The starting design is a 119-residue nanobody that sits against the C-terminal stretch of a segment from a putative LRR receptor-like serine/threonine-protein kinase of Prunus yedoensis var. nudiflora.

Target: MEFLGIVCGHQHKRVTVLDLQSRQLKGRLSPHIGNLSFVRTLHLQNNSFSSNIPQEIGHLFRLRKLDLGNSFFSGDIPVNISLCSSLEYLGLVGNNLSGKLPAEIGSLSMLQVLYARTI

Starting nanobody: QVQLVESGGGLVQAGGTLKLSCAASGSSIDDYVLAWYRQAPGKQRELVASILSDDSTAYADSVKGRFTISKDNAENTLYLRMNSLKPEDTAVYYCKALLLESEEGGGYWGQGTQVTVSS

Co-folded model of the target and the binder:
């Protein structure tokens, strides 16, 4: 079952915390995740996504906590994650990411915790 | 725990050069994402440049081609070489270190060094 249609429902537009950790989710994380403009916490760790991390994550300018750990994400870490200027926590460990941490991560002045050991 | 002490600031005429140093103690700079920030009077603090453990770098558009970030692991010191200085570069410059892979978190700041560029 693809996660795409469920996550992108219009009822999620007002959500501030989306916690779907450890739900055995599969499939592609939708670029529409970037439409959740009120989200402050996005916990998707411990699932089985088979996709890249969408660049649209950078649209989440209120995002404070992002955990994508242990979820089989692939491809590069999107540079646009540096646009999440309120980000305090970033967890990326335990994935199949192939790119380097972008040096632009240095612009995240609020960042306190960074787990990115897979690189 | 890292302690950061900036030096090398001062008064310089437009077109001049300065080299800032950020001496670290308490732990190796290898374990950190390192950056220079600056804050001009009446402005928000902004990224100037960042450098990762693999030596990849990012620069603010306003300083590209004029400033160079570097580090020396043996001396445990971060540098910023500033060429072709402009009055707009006048600011307090801060060194920042973000500890990788720590639950406690760790964004550490120096106390800052003043750079004043006269016309």
């Amino acid at each position: 079952m693809e996660f795409l249609g469920i996550v992108c429902g219009h009822q999620h537009k007002r959500v501030t915390v989306l916690d779907l950790q450890s739900r055995q989710l599969k499939g592609r994380l939708s670029p529409h995740i970037g439409n959740l403009s009120f989200v402050r916490t996005l916990h998707l760790q411990n699932n089985s996504f088979s996709s890249n991390i969408p660049q649209e994550i950078g649209h989440l300018f209120r995002l404070r906590k992002l955990d994508l750990g242990n979820s089989f994400f692939s491809g590069d870490i999107p540079v646009n994650i540096s646009l999440c200027s309120s980000l305090e926590y970033l967890g990326l460990v335990g994935n199949n990411l192939s790119g380097k941490l972008p040096a632009e991560i240095g612009s995240l002045s609020m960042l306190q915790v960074l787990y990115a050991r897979t690189i | 725990q890292v302690q950061l002490v900036e030096s090398g600031g001062g008064l310089v005429q437009a077109g001049g050069t300065l080299k800032l140093s950020c001496a670290a103690s308490g732990s190796s700079i290898d374990d950190y994402v390192l950056a220079w920030y600056r804050q001009a009077p009446g402005k928000q603090r902004e990224l100037v440049a960042s450098i990762l453990s693999d030596d990849s770098t990012a620069y603010a558009d306003s300083v590209k081609g004029r400033f160079t970030i570097s580090k020396d692991n043996a001396e445990n010191t971060l540098y910023l070489r500033m060429n072709s200085l402009k009055p707009e570069d006048t600011a307090v410059y801060y060194c920042k270190a973000l500890l990788l892979e720590s639950e406690e978190g760790g964004g550490y700041w120096g106390q800052g060094t003043q750079v004043t560029v006269s016309s």

All structures and binding effects here are predicted, not measured. Numbering is sequential along each chain, not an antibody scheme, and residues are the nanobody's unless marked as the target's.

CDR3 runs alongside target residues 111–117, pairing backbone to backbone with a strand there. Framework Tyr37 and Leu47 meet the end of a short target helix, residues 103–107. CDR2 covers its beginning, and Asp54 forms a salt bridge with target Lys100.

Round 1 puts glycine in place of Ser56 and glutamine in place of Glu101. Ser56 grazes the target, while Glu101 pairs with the backbone of target Leu114 and lies along target residues 115–117. In simulations, the variant binds far less favorably than the start. No reliable pose emerges, so contacts cannot explain why.

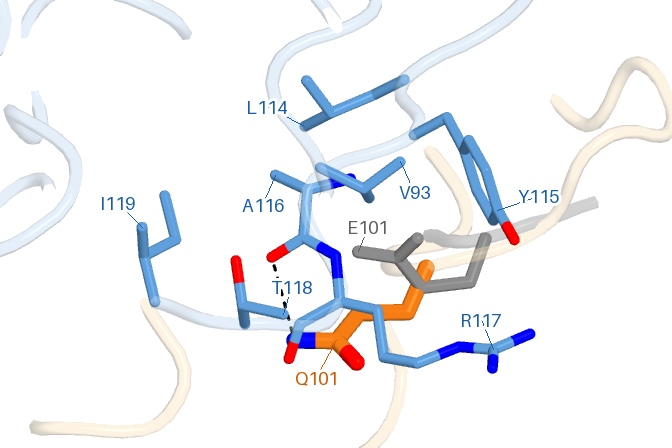
Glutamine (orange) in place of Glu101 (gray), with target residues including Leu114, Tyr115 and Arg117 in blue. Here and below, any dashes link polar atoms that lie close in one sampled model; some don't hold up in repeat predictions, and the text doesn't count them.

Round 2 tries glutamate in place of Gly106, whose backbone pairs with target Gln112. The predicted outcome is a large loss of binding. The placement is uncertain, but this position may need glycine's small size or flexibility.

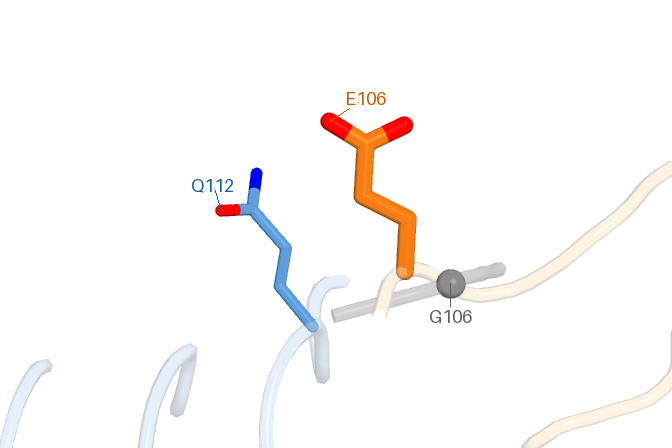
Glutamate in place of Gly106, beside target Gln112.

Round 3 combines arginine in place of Glu101, threonine in place of Gly105 and phenylalanine in place of Gly106. Glu101 and Gly106 pair with the target strand, which Gly105 only brushes. On this prediction, binding would be much weaker. There is no dependable pose, though disturbed strand pairing is a plausible cause.

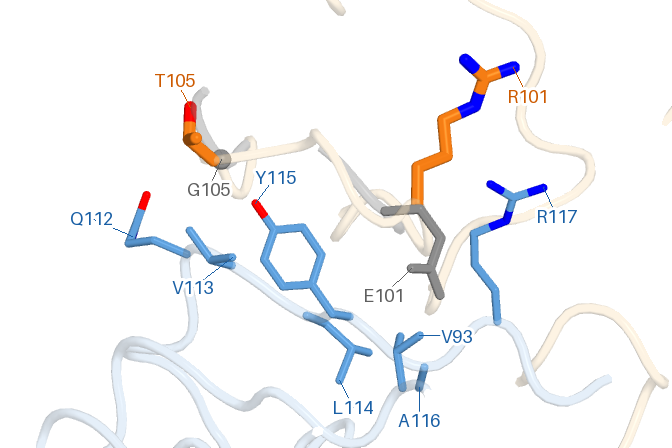
Arginine in place of Glu101 and threonine in place of Gly105, along target residues 112–117.

Round 4 puts glutamine in place of both Ala58, which rests on target Ala103 and Glu104, and Leu98, which contacts target Leu111, Gln112 and Leu114. The pair seems to diminish predicted affinity sharply. No clear complex forms; perhaps polar amides suit these nonpolar contacts poorly.

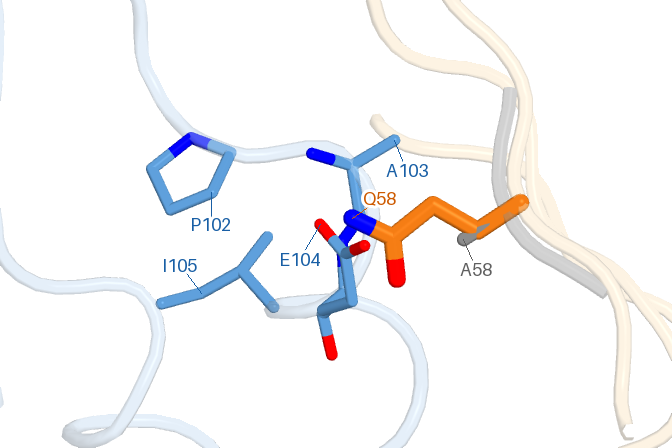
Glutamine in place of Ala58, overlaid on the earlier pose near target Ala103 and Glu104.

Round 5 tries tyrosine in place of the strand-pairing Glu101 and proline in place of Glu103, whose backbone hydrogen-bonds to target Tyr115. The modelled variant binds less favorably than the running best. Tyr101 reaches target Ala116, Arg117 and Thr118, and Pro103 leans on target Tyr115. Both positions lose their earlier hydrogen bonds, which may outweigh the new ones to target Thr118.

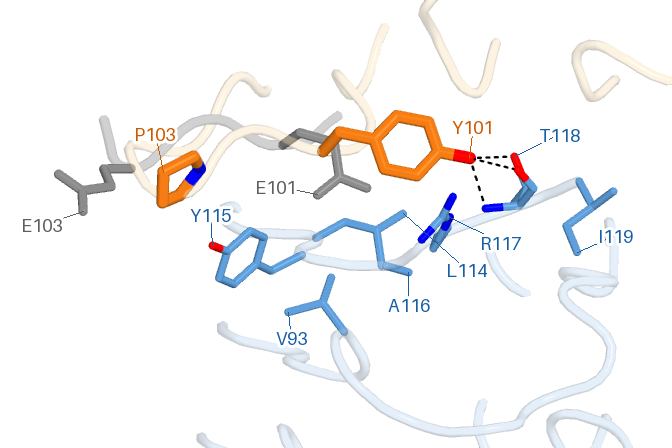
Tyrosine in place of Glu101 and proline in place of Glu103, near target Tyr115, Arg117 and Thr118.

Round 6 brings phenylalanine in place of Lys96 and isoleucine in place of the lightly engaged Gly105. Lys96 hydrogen-bonds to the backbone of target Leu108 and Ser109. The computed outcome is a large loss of binding. No pose is trustworthy, but a phenyl ring cannot donate those bonds, which may contribute.

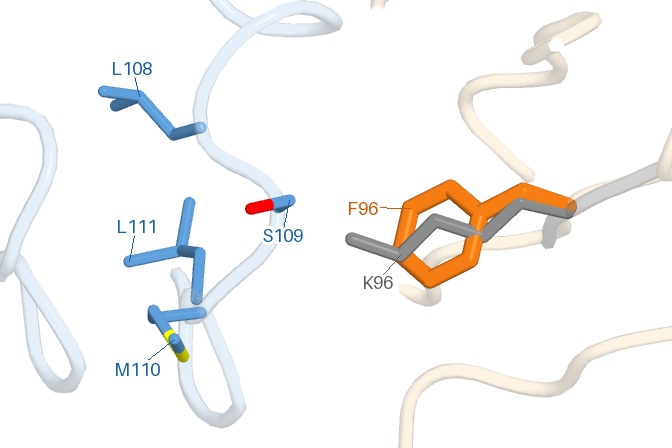
Phenylalanine in place of Lys96, overlaid on the earlier pose near target Leu108 and Ser109.

Round 7 alters the same contacts, with asparagine in place of Lys96 and leucine in place of Gly105. On this prediction, binding would be much weaker, again without a settled pose. Asparagine may lack lysine's reach, though bulk at 105 could equally explain both rounds.

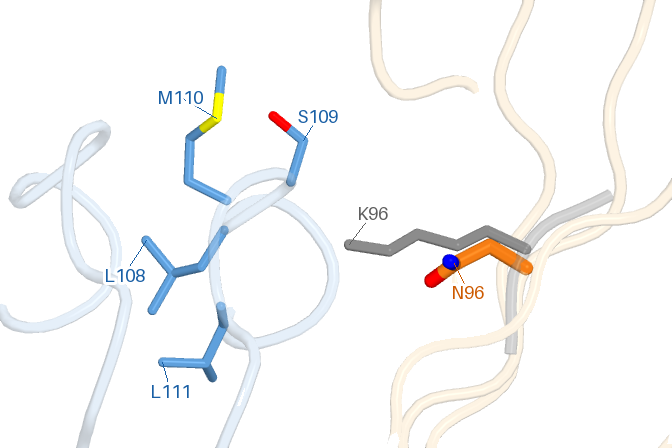
Asparagine in place of Lys96, near target Leu108 and Ser109.

Round 8 puts tryptophan in place of Val33, asparagine in place of Ser102 and proline in place of Gly105. Val33 touches target Ile105, and the others skim the target strand. Together they seem to diminish predicted affinity greatly. Without a credible pose, crowding by tryptophan is only a guess.

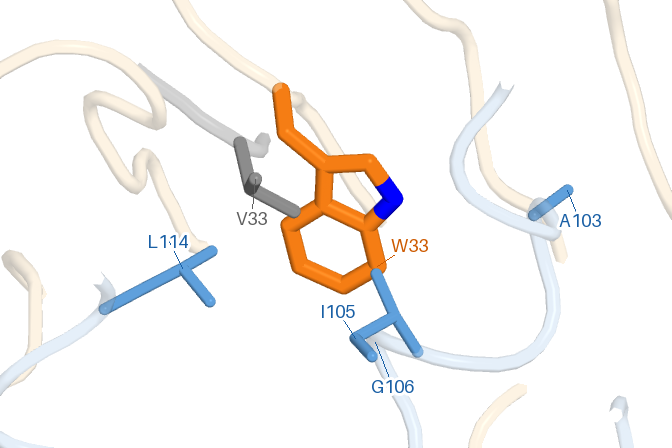
Tryptophan in place of Val33, near target Ala103, Ile105 and Leu114.

Round 9 has leucine in place of Ala35, valine in place of Leu52 and aspartate in place of Glu101. Ala35 grazes target Gly106, Leu52 covers target Leu101 and Ala103, and Glu101 holds the strand. In simulations, the variant binds far less favorably. Its position is unresolved, leaving the cause open.

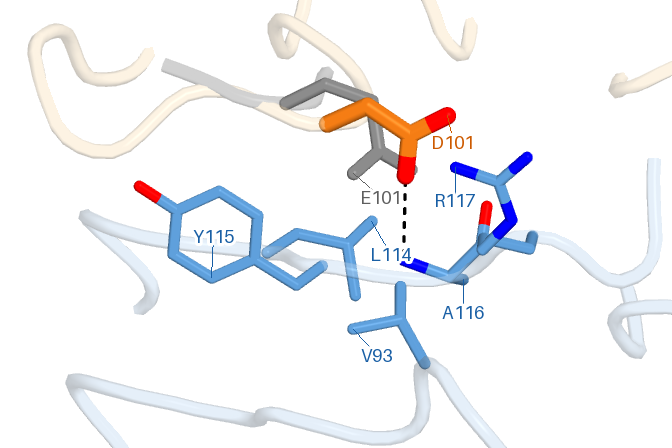
Aspartate in place of Glu101, near target Leu114, Tyr115 and Arg117.

Round 10, still built on the start, tries isoleucine in place of Leu100, which lies against target Leu114. The predicted outcome is a gain in binding, and this becomes the running best. Ile100 contacts target Arg117 instead, while Glu101 loses its hydrogen bond to target Ala116. A beta-branched side chain may suit the extended backbone here.

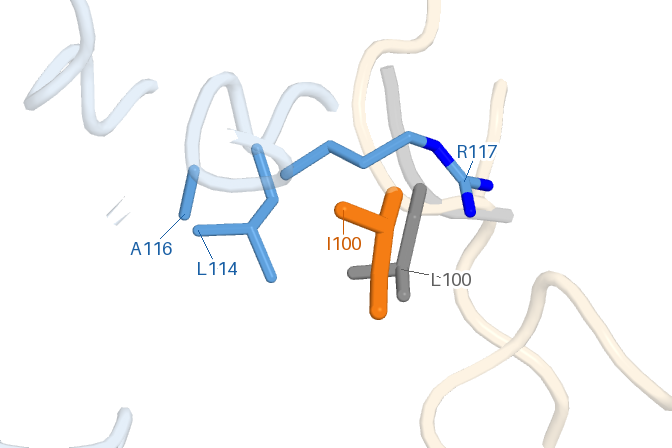
Isoleucine in place of Leu100, with target Leu114, Ala116 and Arg117.

Round 11 puts isoleucine in place of Leu52, alanine in place of Ser102 and serine in place of Gly107. Leu52 sits on target Leu101 and Ala103; the other two hardly engage. On this prediction, binding would be stronger, and all three substitutions carry forward. Ile52 keeps the same partners, while Ser107 hydrogen-bonds to the backbone of target Leu111 and contacts target Gln112, a plausible source of the gain. Elsewhere, Ile100 reaches target Leu101, and Glu101 gains a salt bridge to target Arg117 as Asp54 loses its own.

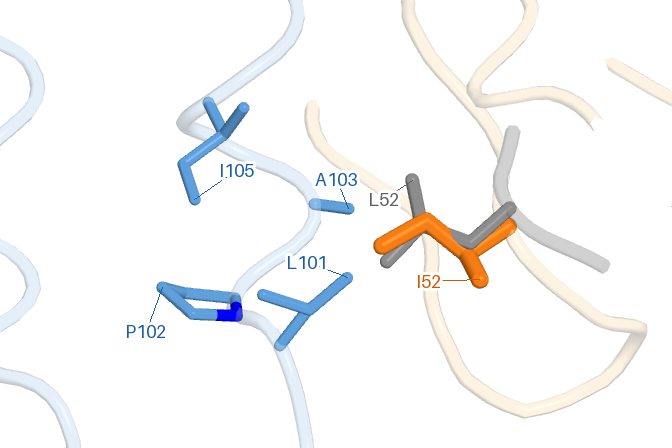
Isoleucine in place of Leu52, near target Leu101 and Ala103.

Round 12 tries aspartate in place of the peripheral Ser56, tryptophan in place of Ile100 and threonine in place of Ser107. Ile100 touches target Leu101, and Ser107 holds target Leu111 and Gln112. The set seems to diminish predicted affinity severely. Asp56 and Trp100 both add hydrogen bonds, but the contact from 107 to target Gln112 and the Glu101 salt bridge disappear. Accommodating tryptophan may cost more than its contacts return.

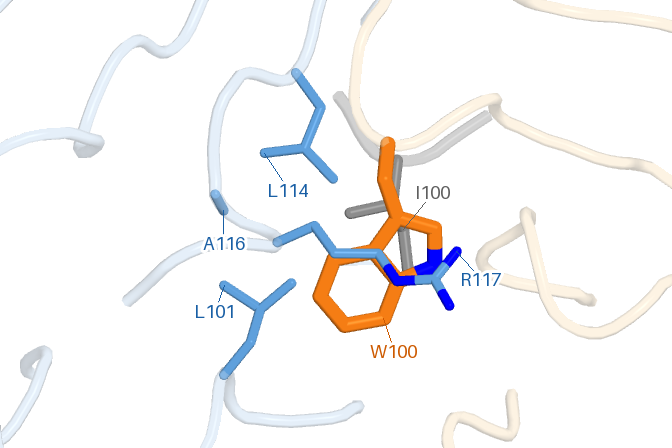
Tryptophan in place of Ile100, among target Leu101, Leu114 and Arg117.

Round 13 combines asparagine in place of Ser50, isoleucine in place of Leu98 and tyrosine in place of Ile100. Ser50 hydrogen-bonds to the backbone of target Ala103, and the others cover target Leu101, Leu111 and Leu114. The simulated variant binds far less favorably than the running best, with no convincing pose. An aromatic at 100 is again suspect, but is never tested alone.

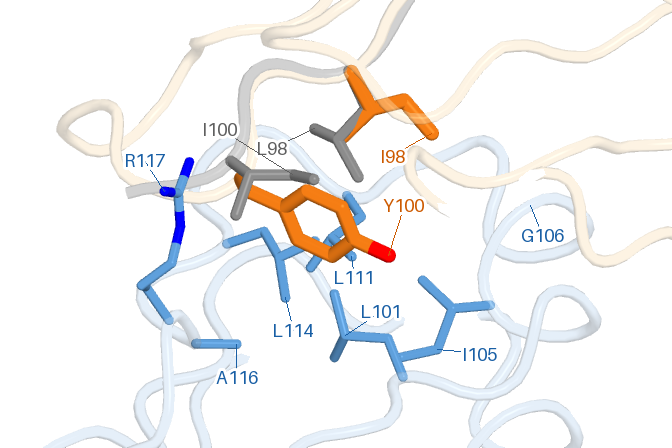
Isoleucine in place of Leu98 and tyrosine in place of Ile100, overlaid on the earlier pose near target Leu101, Leu111 and Leu114.

Round 14 pairs isoleucine in place of Leu98 with aspartate in place of Glu103. Leu98 contacts target Leu111, Gln112 and Leu114, and Glu103 rests on target Tyr115. The computed outcome is no real change in binding, so neither is kept. Asp103 scarcely reaches the target, but Ile98 retains both leucines, which probably matter more.

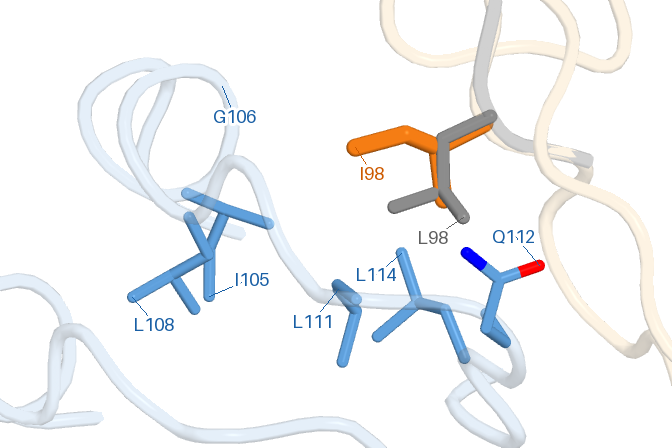
Isoleucine in place of Leu98, near target Leu111, Gln112 and Leu114.

Round 15 puts tyrosine in place of Glu101 and arginine in place of Glu103. Glu101 bonds to target Leu114 and Arg117, while Glu103 touches target Tyr115. On this prediction, binding would be stronger, and both join the running best. Tyr101 lies against target Val93, Tyr115 and Arg117, and Arg103 hydrogen-bonds to target Tyr115. Ala102 takes over the backbone pairing with target Leu114, and Asp55 forms a salt bridge with target Lys100, though Gly106 loses its pairing. The same tyrosine appeared in round 5, so its value probably depends on its neighbors and on keeping target Leu114 paired.

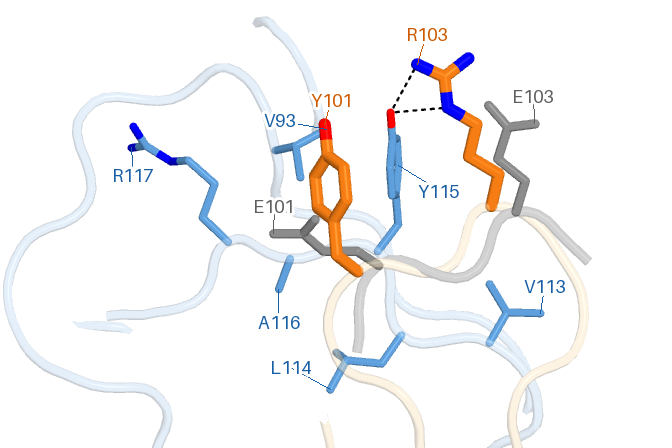
Tyrosine in place of Glu101 and arginine in place of Glu103, near target Val93, Tyr115 and Arg117.

Round 16 isolates isoleucine in place of Leu98, which now contacts target Leu111 and Leu114. The substitution seems to leave predicted affinity intact and is not kept. Both contacts persist, while the Asp55 salt bridge goes, suggesting that bridge is worth little.

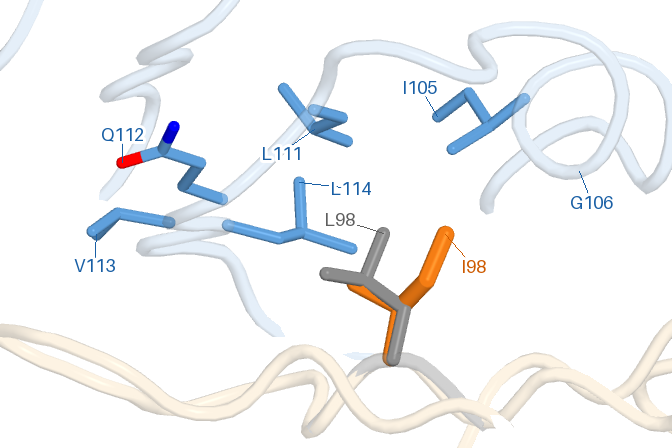
Isoleucine in place of Leu98, beside target Leu111 and Leu114.

Round 17 has leucine in place of Ile52, lysine in place of Ser56 and tyrosine in place of Ser107. Ile52 covers target Leu101 and Ala103, Ser56 brushes them, and Ser107 bonds to target Leu111. In simulations, the variant binds far less favorably than the running best. Positions 52 and 56 keep their partners, but Tyr107 loses the hydrogen bond and, among other shifts, Tyr101 leaves target Val93. Bulk at 107 may displace CDR3.

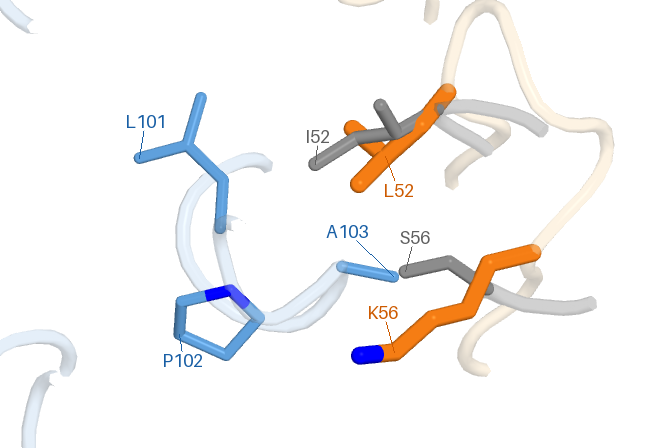
Leucine in place of Ile52 and lysine in place of Ser56, with target Leu101, Pro102 and Ala103.

Round 18 tries proline in place of Arg103, which rests on and hydrogen-bonds to target Tyr115. The predicted outcome is no real change in binding, and arginine stays. Proline keeps the packing without the bond. Ser107 also loses its hydrogen bond, but Gly106 pairs with target Gln112 again, perhaps compensating.

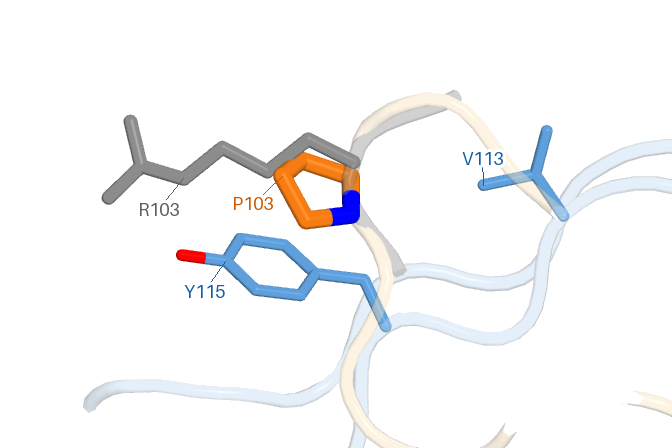
Proline in place of Arg103, with target Val113 and Tyr115.

The best design overall comes from round 15 and carries Ile52, Ile100, Tyr101, Ala102, Arg103 and Ser107. It is predicted to bind far better than the start, with a confidently modelled interface.

Final nanobody: QVQLVESGGGLVQAGGTLKLSCAASGSSIDDYVLAWYRQAPGKQRELVASIISDDSTAYADSVKGRFTISKDNAENTLYLRMNSLKPEDTAVYYCKALLIYAREGGSYWGQGTQVTVSS

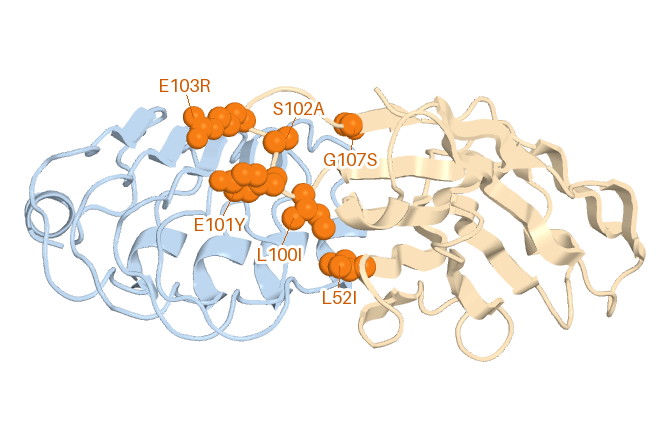
The final complex, with the target pale blue, the nanobody pale orange and side chains that differ from the start as orange spheres.

The predictions favor a CDR3 that pairs with the target strand, especially at target Leu114, and covers the nearby hydrophobic residues. That means leucine or isoleucine at 98, isoleucine at 100, and tyrosine at 101 in the company of Ala102 and either arginine or proline at 103. Serine appears to suit 107. Around the target helix, the favored designs keep Tyr37, Ser50 and Lys96 as hydrogen-bond partners for the target backbone, with aliphatic packing from Leu47, Ile52 and Ala58. Salt bridges come and go and look secondary.

The predictions disfavor glutamate at 106. Less certainly, because these substitutions came in combinations, they argue against replacing Gly105 or Lys96, making 98 polar, or putting large aromatics at 33, 100 or 107.